# Design review: a minibinder against a carboxymuconolactone decarboxylase-like protein

The target was a carboxymuconolactone decarboxylase-like domain-containing protein from Alphaproteobacteria.

Target sequence: MTSEALHTDTYARGKALSEQVNPGMEEALQARYDALVPGLSRTIVDVAYGQFYTRGTVDEKTRLLATVAALAALGGQTRPQLKVNVASARAVGATREEISEIIFQMALYGGLPSMINALNAAIEVFEAEEAADG

Starting binder: SSKKGEPNEMLVYQLKWFARRGMNLVRKNPTLENVKIIRGRANYLFKSFPEEGLIMEEDLDLHEEIKEEVLDFLQKAKEELLQ

Predicted complex (target, then binder):
Amino acid sequence: MTSEALHTDTYARGKALSEQVNPGMEEALQARYDALVPGLSRTIVDVAYGQFYTRGTVDEKTRLLATVAALAALGGQTRPQLKVNVASARAVGATREEISEIIFQMALYGGLPSMINALNAAIEVFEAEEAADG
Amino acid sequence: SSKKGEPNEMLVYQLKWFARRGMNLVRKNPTLENVKIIRGRANYLFKSFPEEGLIMEEDLDLHEEIKEEVLDFLQKAKEELLQ
């Protein structure tokens, strides 16, 4: 089996997923970034959507919780992405308690200030759920 | 903040994926509670990010389109549940 045939399969799978969840994303990324970083848009579709997000080893809830953990440990400028991924994890069944525990344990890897900032960001998402209708 | 170049195009696509996950939750479990919960998250995220300068200027139209799509979906779902 050639590596070229393998990449073709993963791109087709990635394009199918990206068009399902984010129609037009590859074209927008291409228009903005590919002149500066050749291949960026195709790599995102092929690798992230075709090779990472379509792997079946862990379910979506588990993958989103792992993403929350990684963003909490990285800290700093990841706060907006952390909020979106906390909201996404909640949308697929993760509990506030599961998310909070995972963020707490990331203090071991990213430090206490980073963990506290991440926990505060998650609390903002949780409070928005409660404020919608009082 | 005056740092308009810090937000990146991927944030708006992460928001789109959240919106689709939220709409899917409501489609599979159509309850007033789920509509309320998803609306609260959406209202918070789609309000706060542009106010904080986190959405690139070239993504603002797409951001508004995504926001309108999810809120219109939730309003229609609420109306159907109240019939």

Structures and outcomes were computed, not measured, so every verdict on binding was a prediction from a modelled interface.

## 1. R41→K

R41→K, in the binder's second helix, scored below the starting design, which remained the current lead. R41 had rested against target A87 and formed a salt bridge with E129, while lying close to the like-charged R90. Lysine kept the positive charge with a shorter reach, and may have kept the repulsion while pairing less well. The variant could not be placed reliably, so this was only an inference.

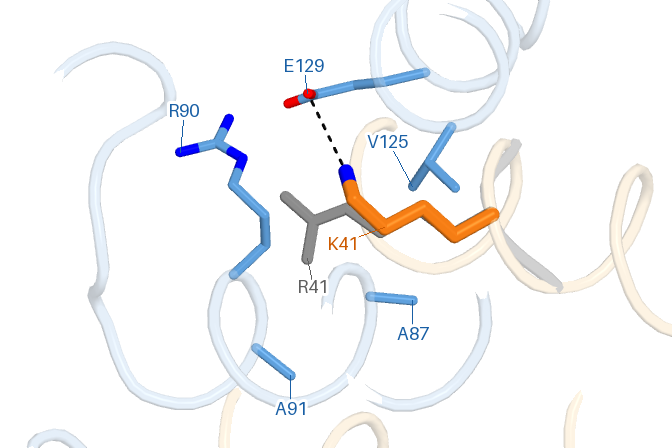
R41→K near target A87, R90 and E129, with the old side chain gray, the new one orange and target residues blue. Only one of the repeated predictions is pictured each time, with dashes for its possible hydrogen bonds; only those that persist from model to model count as bonds in the text.

## 2. Y13→N

With Y13→N in the first helix, the modelled interface deteriorated sharply. The tyrosine had lain against target N22 and M25. Small, polar asparagine probably could not cover the methionine as a ring did, although the variant's position was too uncertain to confirm this.

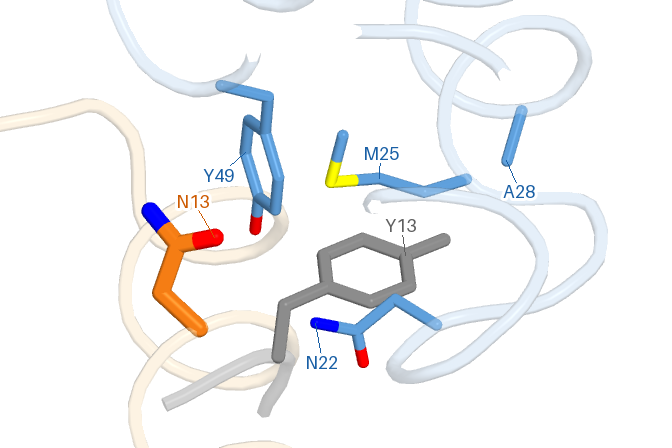
Y13→N laid onto the earlier pose, near target N22 and M25.

## 3. L45→F

The second-helix mutation L45→F was expected to hurt binding. Leucine had sat against target K83, whose long side chain offered some nonpolar surface. No dependable arrangement emerged for the variant, but a larger, rigid ring may have fitted this spot poorly.

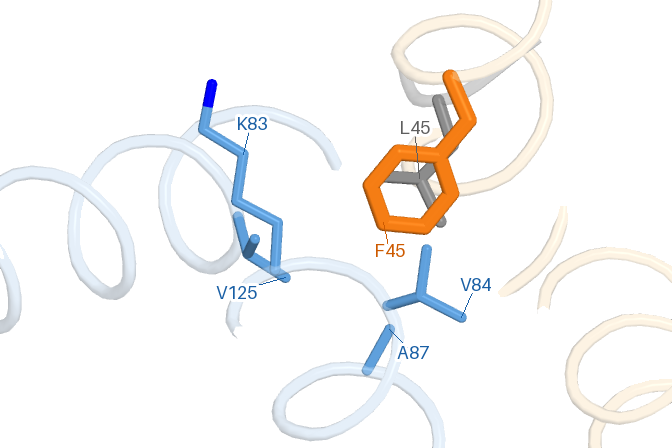
L45→F beside target K83, V84 and A87.

## 4. Y44→R

Y44→R, also in the second helix, scored far below the current lead. Tyrosine had hydrogen-bonded to target K83 and E124 and leaned on A128. Arginine might have paired with E124, but would also have brought positive charge toward K83. Repulsion and lost packing were plausible causes, though the new contacts were unresolved.

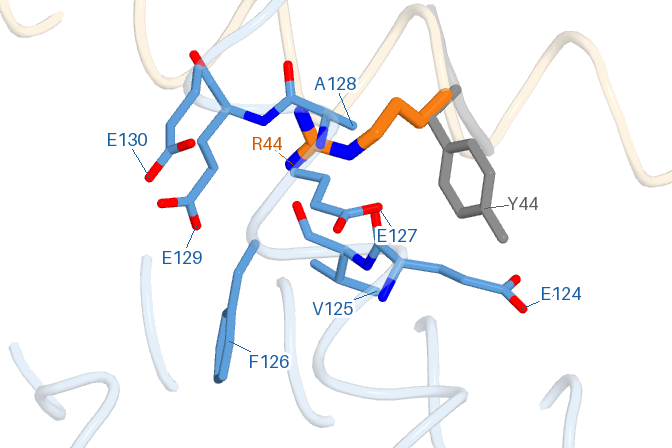
Y44→R overlaid on the earlier pose, near target E124, V125 and A128.

## 5. W17→F

In the first helix, W17→F was expected to hurt binding badly. Tryptophan had nestled among target V21, Y49 and Y53, and the variant had no trustworthy placement. Phenylalanine kept an aromatic ring, which suggested that this patch needed the broader indole.

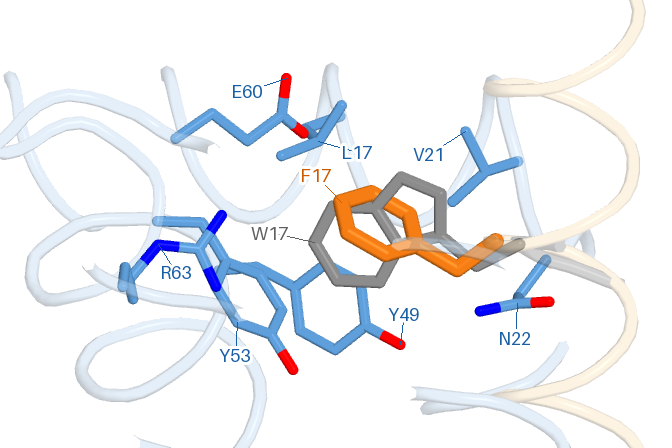
W17→F among target V21, Y49 and Y53.

## 6. E58→Q

The modelled interface deteriorated greatly with E58→Q in the third helix. Glutamate had touched target R32, next to the salt bridge that binder D59 made with the same arginine. Glutamine preserved the size and removed the charge, so weaker electrostatic attraction was a reasonable reading, though the resulting complex was uncertain.

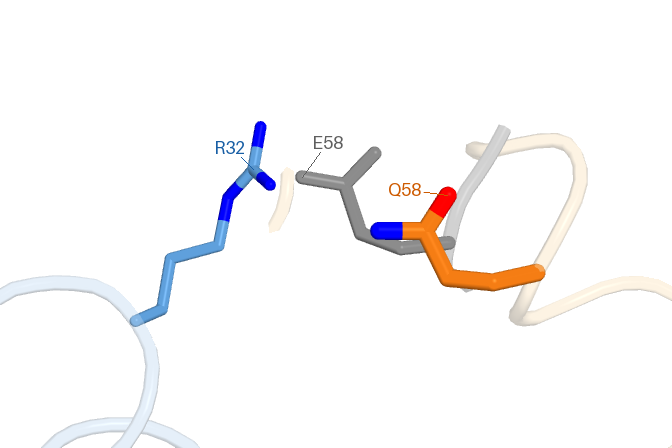
E58→Q beside target R32.

## 7. E6→S

E6→S, in the binder's N-terminal loop, scored far below the current lead. E6 had made no consistent contact with the target, and the serine variant could not be positioned with confidence. The contacts did not explain this result.

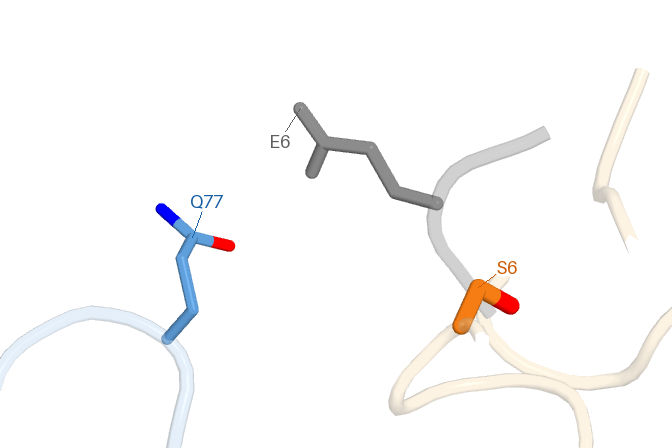
E6→S superimposed on the earlier pose, with target Q77.

## 8. L45→I

L45→I was expected to hurt binding severely. Leucine had met target K83 from the second helix, while isoleucine's contacts could not be established. Branching nearer the backbone may have disturbed the helix or its fit. Together with the phenylalanine result, this suggested that hydrophobicity alone was insufficient and leucine's shape mattered.

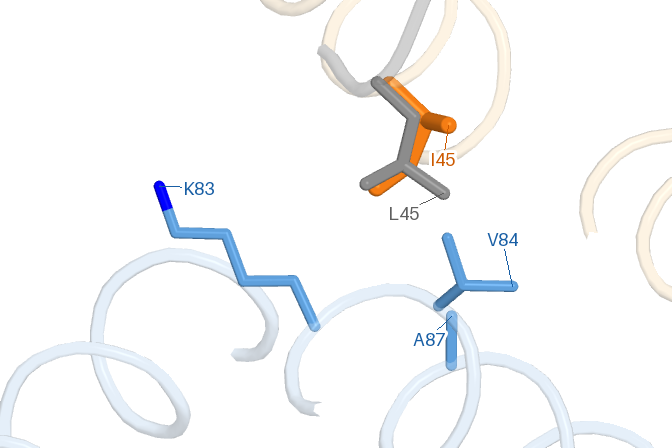
L45→I near target K83, V84 and A87.

## 9. R20→E

The charge reversal R20→E, in the first helix, scored below the current lead. Arginine had hydrogen-bonded to the backbone of target Q20 and rested on V21. Glutamate only grazed V21, and binder R41 also lost contact with target A87. The shorter side chain, unable to donate that hydrogen bond, probably held this edge less well.

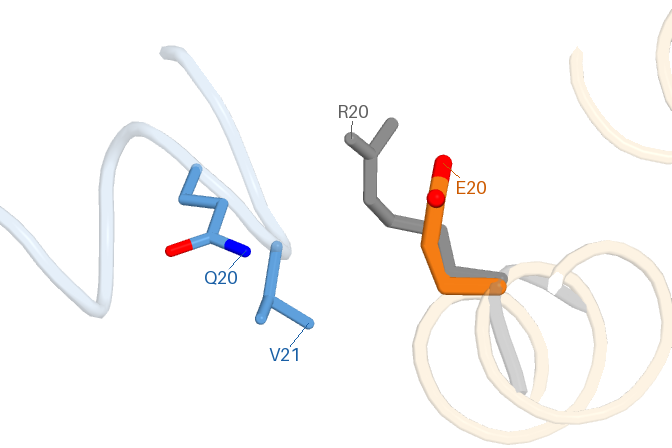
R20→E next to target Q20 and V21.

## 10. Q14→D

With Q14→D in the first helix, the modelled interface improved, and this variant became the current lead. Glutamine had contacted target Q81, whereas aspartate lay against V84.

Nearby, binder K16 gained a hydrogen bond to the backbone of target V21, and binder W17 gained one to target Y49. Binder R20 exchanged its hydrogen bond to target Q20 for simple packing. Since aspartate formed no salt bridge, the benefit may have come from a shorter side chain letting its neighbours settle differently.

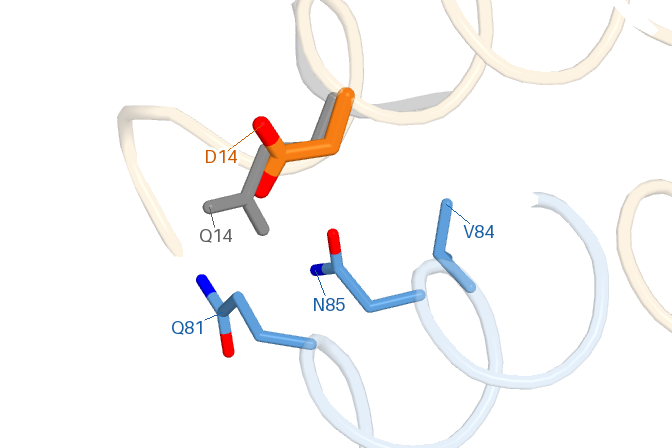
Q14→D beside target Q81, V84 and N85.

## 11. W17→Y

W17→Y scored far below the current lead. By now the tryptophan touched target L17, V21, Y49 and Y53 and hydrogen-bonded to Y49. Tyrosine offered both a ring and a hydrogen-bond donor, yet gave no reliable complex. As with phenylalanine, a single ring seemed a poor match for this patch.

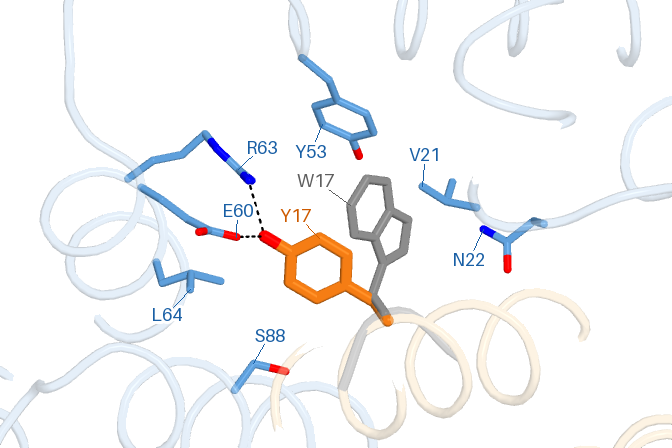
W17→Y near target V21, N22 and Y53.

## 12. W17→F and I37→M

Combining W17→F with I37→M in the second helix made the modelled interface deteriorate steeply. Phenylalanine still met target V21, Y49 and Y53, but lost L17 and the hydrogen bond to Y49. Binder I37 had pressed against target E129, while methionine only brushed E129 and R90. A new hydrogen bond from binder R20 to target Q20 did not compensate. The earlier result for W17→F made it the likelier cause, but I37→M was never tested alone.

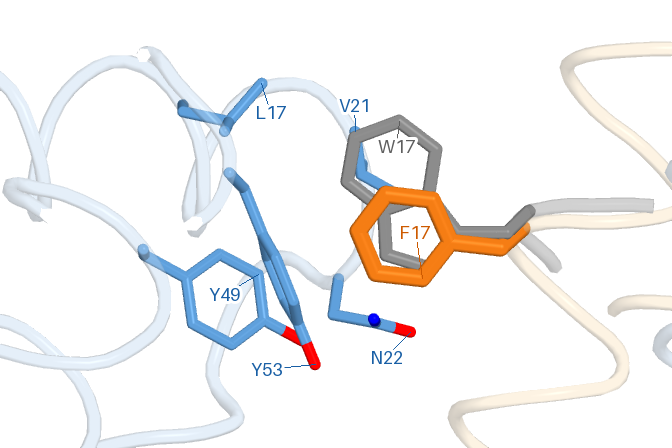
W17→F among target L17, V21, Y49 and Y53.

## 13. L11→S and Y13→L

Together, the first-helix mutations L11→S and Y13→L were expected to hurt binding greatly. L11 had covered target P80 and Q81. Y13 had lain on target N22 and M25, with a backbone hydrogen bond to N22. Both replacements were smaller and probably buried less surface, but the variant's placement was doubtful and their effects could not be separated.

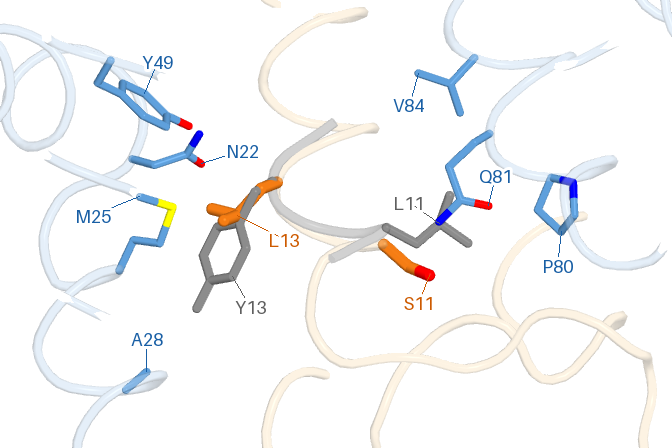
L11→S and Y13→L laid onto the earlier pose, near target N22, M25, P80 and Q81.

## 14. E9→A

E9→A, in the loop before the first helix, scored above the current lead and was carried forward with Q14→D. Glutamate had touched target Y33, and alanine reached both Y33 and R32. Binder R20 regained its hydrogen bond to the backbone of target Q20, while binder N8 and K16 lost theirs to target Q81 and V21, respectively.

A methyl group may have suited the aromatic surface better than a carboxylate, which is costly to shield from water. The mixed contact changes left that explanation tentative.

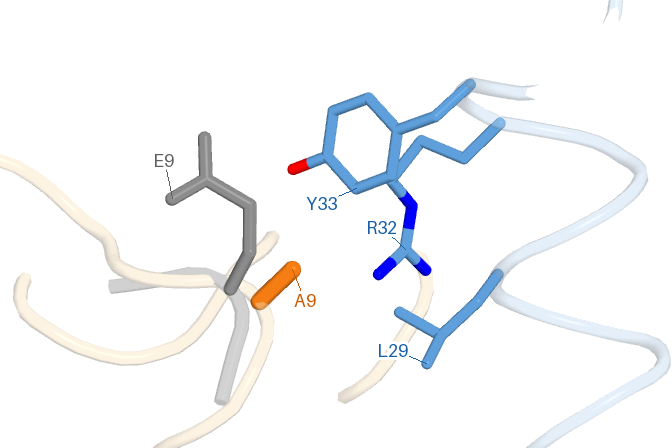
E9→A beside target L29, R32 and Y33.

## 15. R41→A and Y44→L

When R41→A and Y44→L were made together in the second helix, the modelled interface improved greatly, and both joined the current lead. Alanine gave up the salt bridge with target E129 but removed the positive charge near R90, and only lightly touched A87, V125 and A128. Leucine lost tyrosine's hydrogen bonds to target K83 and E124 and lay across E124, V125 and A128.

Elsewhere, binder R21 gained a hydrogen bond to target S88, and binder L25 and V35 reached target A91 and G134, respectively. Contacts from binder L15 to target V84 and from binder F49 to target K83 disappeared. Smaller, nonpolar side chains may have relieved repulsion and let the helices sit closer, which would also fit the poor results for lysine at 41 and arginine at 44. Neither mutation could be credited alone.

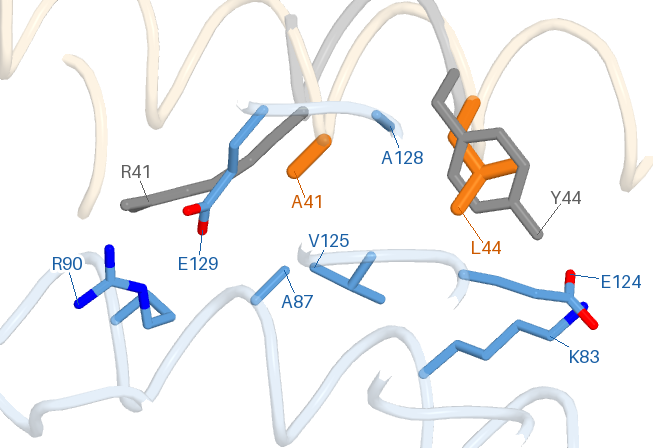
R41→A and Y44→L facing target A87, R90, E124, V125, A128 and E129.

## 16. L11→F and F18→T

The first-helix pair L11→F and F18→T scored about level with the current lead and was not kept. Phenylalanine covered target P80 and Q81 as leucine had. Threonine retained the contact with target A87 and added a hydrogen bond to S88. Binder A9 gained contact with target R32, while binder D14 lost target V84. Either both positions were tolerant, or opposing effects cancelled.

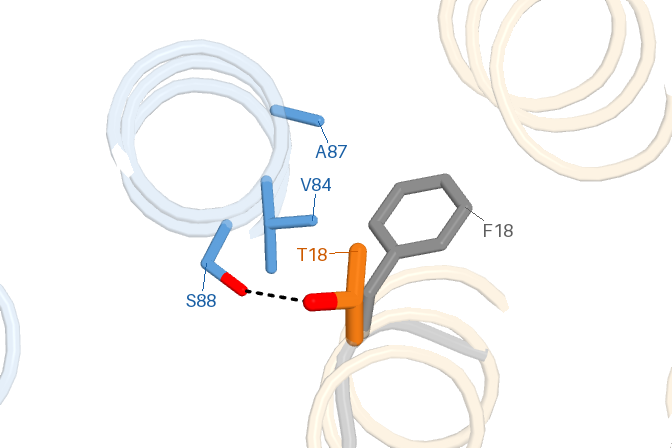
F18→T near target V84, A87 and S88.

## 17. K3→R

K3→R, in the N-terminal loop, left the modelled interface essentially unchanged, and the current lead stood. Neither side chain engaged the target steadily, and the charge was conserved. The salt bridge from binder D59 to target R32 disappeared without an evident cost.

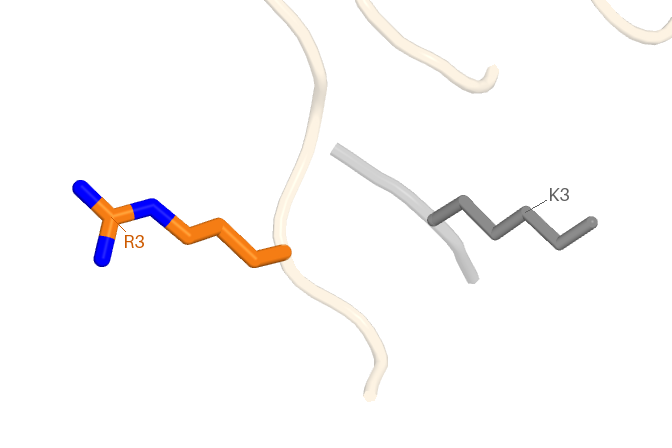
K3→R with the old binder laid onto the new pose and no target residue close enough to draw.

## 18. G40→R

In the second helix, G40→R was expected to hurt binding and was not carried forward. Glycine had only skimmed target A128, E129 and A132. Arginine lay along target A128, E129, A131 and D133, hydrogen-bonded to the A131 backbone and formed a salt bridge with D133. Binder R39 also paired with target D133, and binder L15 regained target V84.

However, binder R21 lost its hydrogen bond to target S88, and binder V35 and K36 lost contact with target G134 and E129, respectively. The added bulk may have shifted the helices enough to outweigh the local gains.

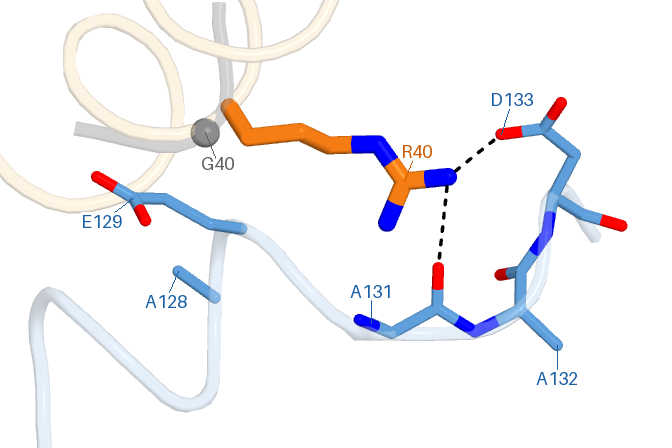
G40→R beside target A128, E129, A131, A132 and D133.

## The final design and what the predictions favored

The best design was variant 15, which carried E9→A, Q14→D, R41→A and Y44→L. It scored far above the start, and its interface was predicted with confidence.

Final binder: SSKKGEPNAMLVYDLKWFARRGMNLVRKNPTLENVKIIRGAANLLFKSFPEEGLIMEEDLDLHEEIKEEVLDFLQKAKEELLQ

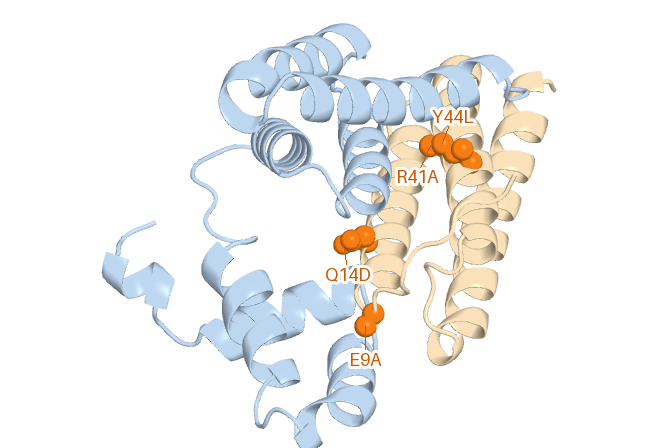
The final complex, with the target pale blue, the binder pale orange and the side chains that differ from the start as orange spheres.

On the binder's first helix, the predictions favored tryptophan at 17 against target V21, Y49 and Y53, tyrosine at 13 against target N22 and M25, and arginine at 20 reaching the backbone of target Q20. A sizeable hydrophobic residue at 11 appeared to suit target P80 and Q81, though it was only varied in pairs. Aspartate was preferred to glutamine at 14, and alanine to glutamate at loop position 9. Binder R21 linked target E60 and S88 but was never varied.

On the second helix, the predictions favored compact, uncharged residues: glycine at 40, alanine at 41 together with leucine at 44, and leucine at 45 against target K83 and V84. They also favored retaining binder E58, initially near target R32, and binder E6, for reasons the contacts did not reveal.

The changes to avoid were smaller rings at binder position 17, loss of the ring at 13, an acid at 20, phenylalanine or isoleucine at 45, and long, positive side chains at 40, 41 or 44. Along that second helix, a close nonpolar fit appeared to matter more to predicted binding than extra salt bridges or hydrogen bonds.